The target is enterobactin synthase component D from Gammaproteobacteria.

Target sequence: MLETLFPDEVVFCKAEGWMWETPTLPEEEAFVEKAVSKRQREFRAGRHSSHQALHELLDTPLHSNGPIIVGDSRQPCWPEGVVGSISHSGDHCSAVVAHSRDMLSIGHDVEKNKAIAQNTYSIICTRNELNFININASAGIPLATIIFSAKESIHKTYSPINKHMLDFLDAEIELDITNKTFKAKILKPEPNPRYNIRVLNGKFAVDDGYIYTAICLRASDVF

Starting nanobody, numbered sequentially: QVQLVESGGGLVQAGGTLKLSCAASGSIVSIYLMAWYRQAPGKQRELVASIDDDDDIDYADSVKGRFTISKDNAENTLYLRMNSLKPEDTAVYYCKAEKSLFGIYYDYWGQGTQVTVSS

Predicted complex (target, then binder):
Amino acid sequence: MLETLFPDEVVFCKAEGWMWETPTLPEEEAFVEKAVSKRQREFRAGRHSSHQALHELLDTPLHSNGPIIVGDSRQPCWPEGVVGSISHSGDHCSAVVAHSRDMLSIGHDVEKNKAIAQNTYSIICTRNELNFININASAGIPLATIIFSAKESIHKTYSPINKHMLDFLDAEIELDITNKTFKAKILKPEPNPRYNIRVLNGKFAVDDGYIYTAICLRASDVF
Amino acid sequence: QVQLVESGGGLVQAGGTLKLSCAASGSIVSIYLMAWYRQAPGKQRELVASIDDDDDIDYADSVKGRFTISKDNAENTLYLRMNSLKPEDTAVYYCKAEKSLFGIYYDYWGQGTQVTVSS
């Protein structure tokens, strides 16, 4: 399901069962040595799936691209010439990577297919988004959760290239339920951005267990 | 930008019961795990119990069968019911929230509440 949201230039890897349990590279394990078991397992799944995706993308031996460390902003640090994203929720973990020559930025997000708590709606959703959710209450999918996931993907796409943290209300999502796409309007962009981005377009998918959002931003999409 | 406030600590005799509460406020979206930790004088802070966003619960071996963690999502409150208290349970008890937002992990701690178990 999620892999269908990405063009051929993007390498997708879903974590296999062993990836959750097996320690990763020592330099990576250091970041989670004191974490609870759940965080350790999620981190391992993310790093193993990332190394597998890099192996395929770069046609290099597994793990030969060095450790994927946690940067100063707690982001995964990809090898030179690579952009990527890691996401996990429940029993799902996946990594996506692409050459930076093919993709300016990638963001993706996986969430459980259930409604998020209603007391968080005003923190996450604009007035227009709340109206949309109410009007489409019979859609049979968790629209607020899809909007939340879309905003996670927007942040992951925008922040690395403009070095600016967007909050939930700094963007507004327009969902197309029929075509399973979304348009994001950036309401409060970085004042002096490296890339002048006011709109991001993405895709979403829903299955029995999860919802998925993805944005694949090409340099040609910015100009 | 998550605030955690513990309450319910105090002095109790061995064998007694206490119920700790931790009220969460602020930017609480994307909290995926809440936990109780404790720190006795001269010791390192240790995990007591945790509950995640799937309601999966983990307990330290030393408290299994005696302590019960729970949460109230409507009130954004974490609880720890402590039964059959022992002098070894004497510690400052801390609430922790773990948040994952935009792929970034954040940890938030309360200021703690003292539990003293007298023999």

Every structure and every gain, loss or tie described here is a computational estimate, not a measurement.

## Variant 1: L33I/Y105V

Q: What does L33I/Y105V do to predicted affinity for the target?

A: It leaves it about unchanged, so the starting design remains the parent sequence. In CDR1, I33 packs against target V36 and K38, which L33 only grazes. In CDR3, V105 keeps the tyrosine's packing on target R39 and backbone hydrogen bond to R74, but loses the hydrogen bond to H88. Binder Y32 gains contact with target K38 and E42, while binder D107 loses its salt bridge to R39. These changes may cancel out.

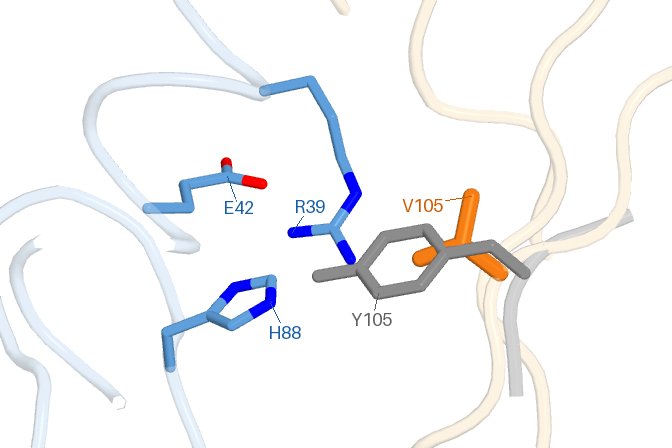
Y105V beside target R39, E42 and H88, with the old side chain gray, the new one orange and target residues blue. Only one of the repeated predictions is pictured each time, with dashes for its possible hydrogen bonds; some don't hold up in repeat predictions, and the text doesn't count them.

## Variant 2: Y32R

Q: Is Y32R likely to reinforce the interaction?

A: No, it likely leaves it as is, and the edit is dropped. Y32 only brushes target K38 and R39, so there is little to lose. The arginine puts a positive charge near K38, perhaps offset by new packing of binder Y105 on target H88.

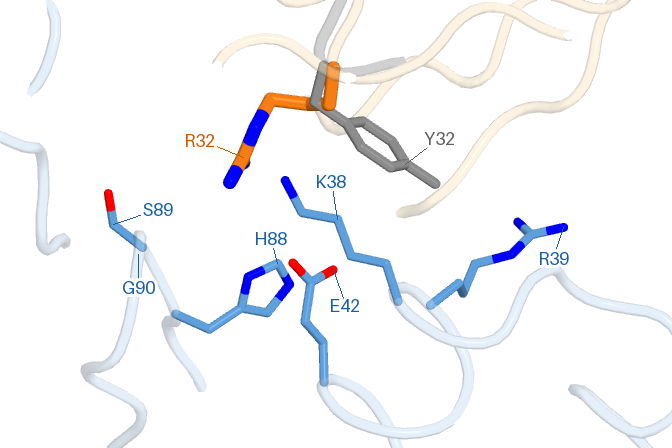
Y32R with target K38, R39, E42, H88, S89 and G90.

## Variant 3: D53R

Q: Were the binder to carry D53R, how would it fare against the parent sequence?

A: Likely worse. In CDR2, D53 lies at the fringe of target K38, K112 and K114. Arginine finds a salt bridge with target E111, but reversing the charge among these lysines plausibly costs more than the bridge returns.

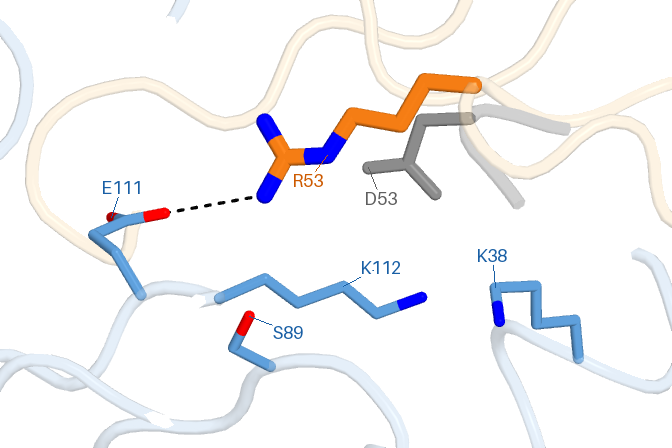
D53R with target K38, S89, E111 and K112.

## Variant 4: V29P/Y105D

Q: How does V29P/Y105D change predicted affinity?

A: It lowers it. In the parent sequence, V29 packs against target T120, I124 and F168, and Y105 touches R39, R74 and H88. The variant cannot be placed reliably on the target, so its contacts are unknown. Proline may distort CDR1, and aspartate removes an aromatic ring, but either edit could be responsible.

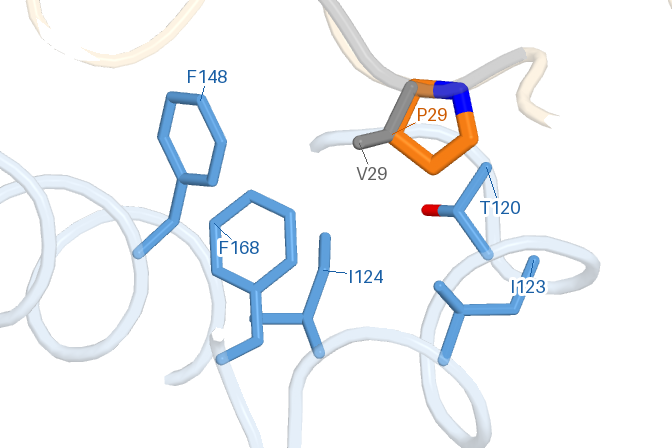
V29P with target T120, I123, I124, F148 and F168.

## Variant 5: D52S

Q: Should we expect D52S to strengthen binding?

A: No, binding is predicted to stay about level, and the parent sequence stands. D52 both packs on target K38 and forms a salt bridge with it. Serine keeps only the packing, which suggests this charge pair is dispensable.

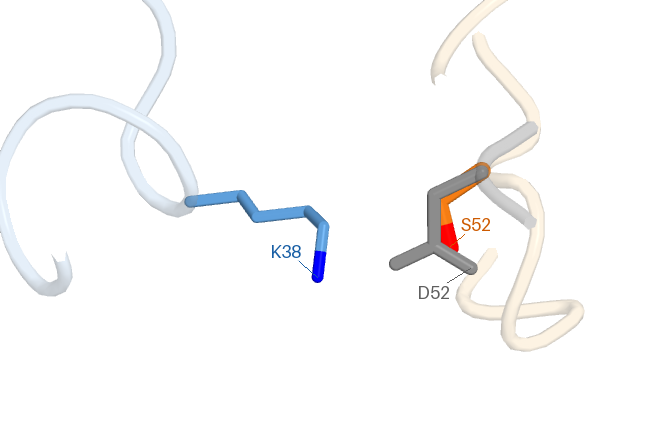
D52S next to target K38.

## Variant 6: D52T/I104V

Q: How would a binder with D52T/I104V compare with the parent sequence?

A: Likely on par, and neither edit is kept. Threonine also gives up the salt bridge while staying against target K38, where binder Y32 now packs too. In CDR3, the shorter V104 still rests on target R74, so the trim appears tolerable.

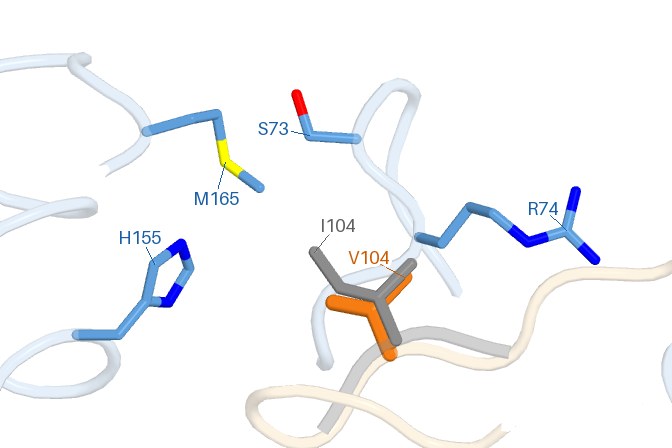
I104V with target S73, R74, H155 and M165.

## Variant 7: L33A/Y105K

Q: What happens to predicted affinity with L33A/Y105K?

A: It falls. No dependable binding pose emerges, so any explanation is tentative. Alanine shortens a side chain that just reaches target V36 and K38, while lysine brings positive charge to where Y105 meets target R39 and R74. Repulsion is plausible, but the edits cannot be separated.

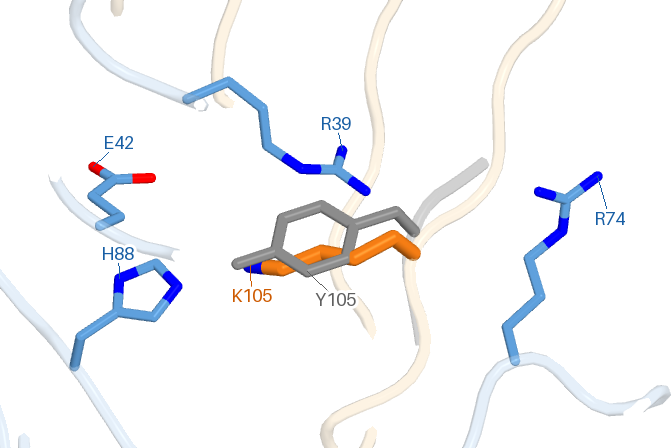
Y105K with target R39, E42, R74 and H88.

## Variant 8: S100L

Q: Is the interaction likely to be reinforced by S100L?

A: Yes, likely reinforced, and this becomes the parent sequence. S100 in CDR3 has no lasting target contact, whereas leucine reaches target H88, probably adding useful nonpolar surface against its ring. Binder Y32 also packs on target K38, although binder K96 now lies near the like-charged target R39.

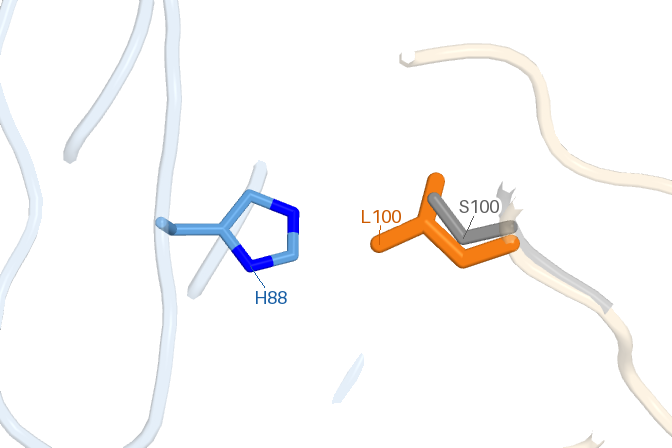
S100L beside target H88.

## Variant 9: K99Q

Q: With K99Q, how would the binder fare relative to the parent sequence?

A: Likely better, so K99Q is carried forward. Neither side chain at this CDR3 position contacts the target consistently, so the effect looks indirect. Removing a positive charge may suit a site rich in lysine and arginine. Binder Y32 gains packing and a hydrogen bond with target E42, and binder D54 a salt bridge to K38. The binder's V29 and D53 lose contact with target T120 and K112, respectively.

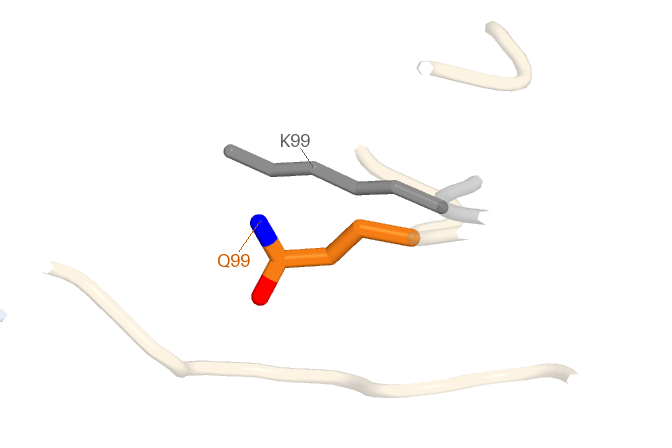
K99Q, with no target residue close enough to draw.

## Variant 10: D54P

Q: What does D54P do to predicted affinity?

A: It lowers it. D54 in CDR2 forms salt bridges with target K38 and K112, and proline offers nothing in their place. Binder Y32 also loses target E42, and binder D53 its bridge to K38, hinting that proline's rigid backbone unsettles its neighbours.

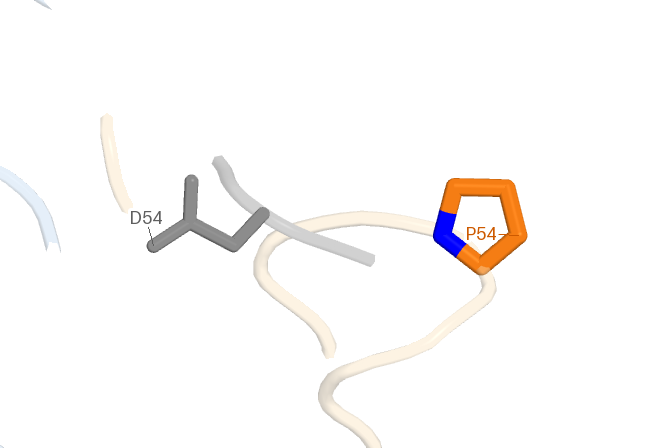
D54P with the old binder laid onto the new pose and no target residue close enough to draw.

## Variant 11: Y32Q/I104W

Q: Is Y32Q/I104W likely to tighten the interaction?

A: No, it is likely left as is, and the parent sequence stays. Glutamine gives up the tyrosine's contacts with target E42 and only skims K38. Tryptophan spreads over target V70, R74, Q75 and P76, where isoleucine meets only R74. Binder L100 and Y105 also gain packing on target H88, yet the extra contact brings no net benefit.

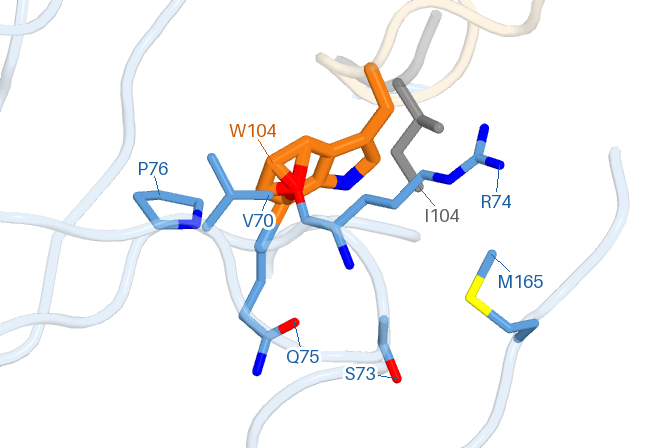
I104W with target V70, S73, R74, Q75, P76 and M165.

## Variant 12: Y32F

Q: Were the binder to carry Y32F, how would it compare?

A: Likely on par with the parent sequence, which is retained. Without the hydroxyl, the hydrogen bond to target E42 goes, along with packing on E42 and K38, and the ring just grazes R39. Binder V29 regains target T120, and binder K96 is no longer close to R39. The tyrosine's contacts seem to be replaceable.

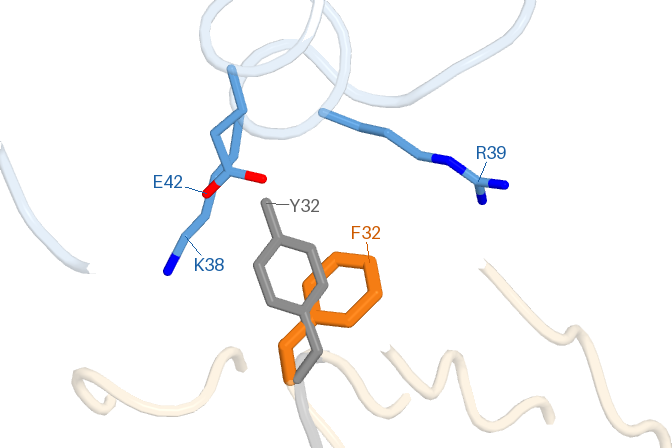
Y32F with target K38, R39 and E42.

## Variant 13: D52P/D53Q

Q: Which way does D52P/D53Q move predicted affinity?

A: Down. Both aspartates form salt bridges with target K38, and neither replacement holds a target contact. Binder Y32 loses target K38 and E42 too, though binder D54 picks up K114. Since serine and threonine are tolerated at 52, the cause may be proline's rigidity, the lost charge at 53, or both.

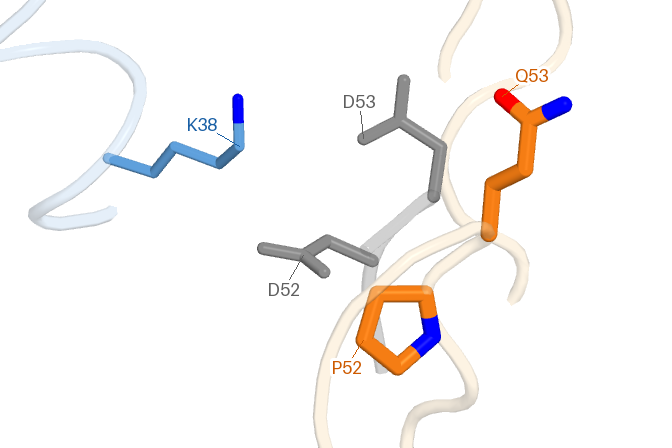
D52P/D53Q near target K38.

## Variant 14: Y105D

Q: Is Y105D alone likely to reinforce binding?

A: No, it likely undermines it. Aspartate forms a salt bridge with target R39 and keeps the backbone hydrogen bond to R74. However, it loses the tyrosine's packing on R39 and hydrogen bonds to E42 and H88, and binder Y32 also lets go of E42. Given the earlier tie with valine, nonpolar packing seems more valuable here than charge.

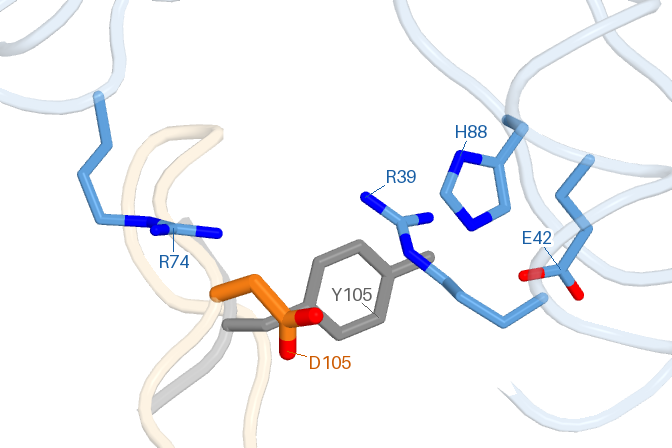
Y105D with target R39, E42, R74 and H88.

## Variant 15: D54W/Y106R

Q: How would D54W/Y106R fare against the parent sequence?

A: Likely about the same, so neither edit is adopted. W54 trades the salt bridges to target K38 and K112 for packing on S89, G90, K112 and Y210, plus a hydrogen bond to S89. In CDR3, R106 loses the tyrosine's faint touch on target R74 and M165. One edit could be masking the other.

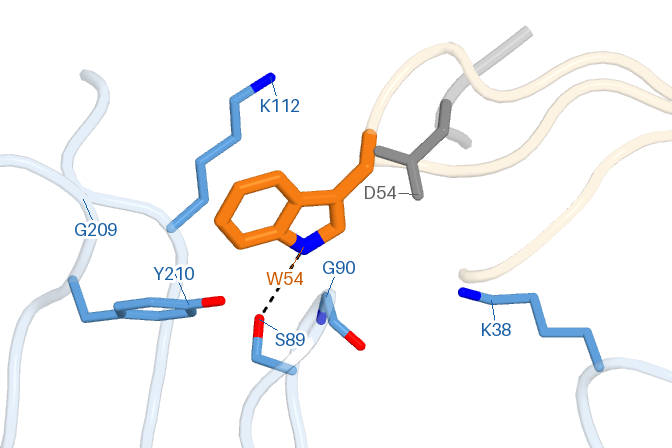
D54W with target K38, S89, G90, K112, G209 and Y210.

## Variant 16: Y32R

Q: What does Y32R do to predicted affinity now that the parent sequence contains K99Q/S100L?

A: It raises it, and the edit is kept. Arginine leaves the tyrosine's contacts with target K38 and E42 and forms a salt bridge with E111. Binder V29 regains target T120, while binder Y105 swaps its hydrogen bond to H88 for packing. In variant 2, this arginine sits near target K38 with no acidic partner, so the CDR3 edits may be what lets it find one.

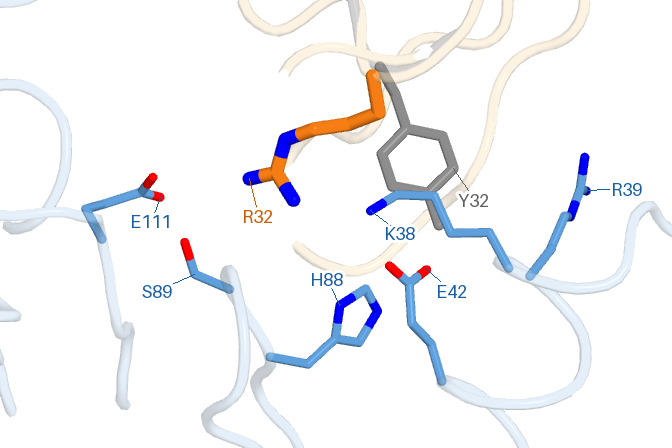
Y32R with target K38, R39, E42, H88, S89 and E111.

## Variant 17: V29I/D54W

Q: Is V29I/D54W likely to reinforce the interaction?

A: Yes, likely reinforced, and both edits are kept. I29 retains valine's packing on target T120, I123, I124 and F148, though not F168. W54 again replaces a bridge to target K112 with packing on S89, G90, K112 and Y210 and a hydrogen bond to S89. Binder R32 gains a hydrogen bond to the backbone of target H88, and binder D53 one from its own backbone to K112. Tryptophan's broad contact is an appealing explanation, but neither edit is tested alone.

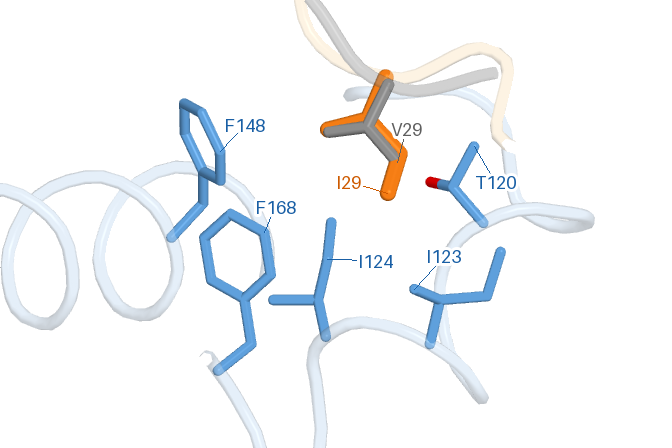
V29I with target T120, I123, I124, F148 and F168.

## What this target wants

The best design carries V29I/Y32R/D54W/K99Q/S100L. It is predicted to bind far better than the starting nanobody, with a confidently modelled interface.

Final sequence: QVQLVESGGGLVQAGGTLKLSCAASGSIISIRLMAWYRQAPGKQRELVASIDDWDDIDYADSVKGRFTISKDNAENTLYLRMNSLKPEDTAVYYCKAEQLLFGIYYDYWGQGTQVTVSS

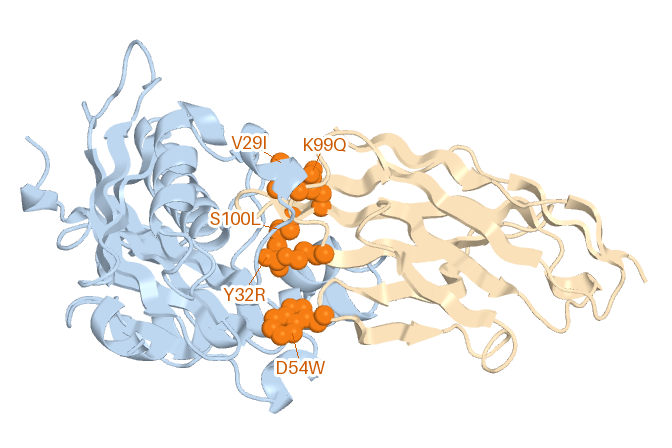
The final complex, with the target pale blue, the binder pale orange and side chains that differ from the start as orange spheres.

The predictions favor a branched nonpolar residue at binder position 29, against target T120, I123, I124 and F148. Binder L101 and F102, never edited, extend that packing across target F148, E152, H155 and F168. Position 105 suits an uncharged side chain that packs on target R39, while 104 accepts nonpolar residues of varied size against R74. Leucine is favored over serine at 100, although its contact with target H88 does not persist in the final model.

Around target K38 and R39, the favored design keeps the binder's acidic D52, D53, E98 and D107, though D52 can give way to a small polar residue. It has neutral glutamine at 99, arginine at 32 where that can reach target E111, and tryptophan at 54, lying against target S89, G90, K112 and Y210.

The predictions argue against arginine at binder position 53, aspartate at 105 and proline at 54. Proline at 29 or 52 and lysine at 105 are also suspect, though each appears only alongside another edit. A new salt bridge is not enough by itself: its predicted worth seems to depend on the charges around it and the packing it replaces.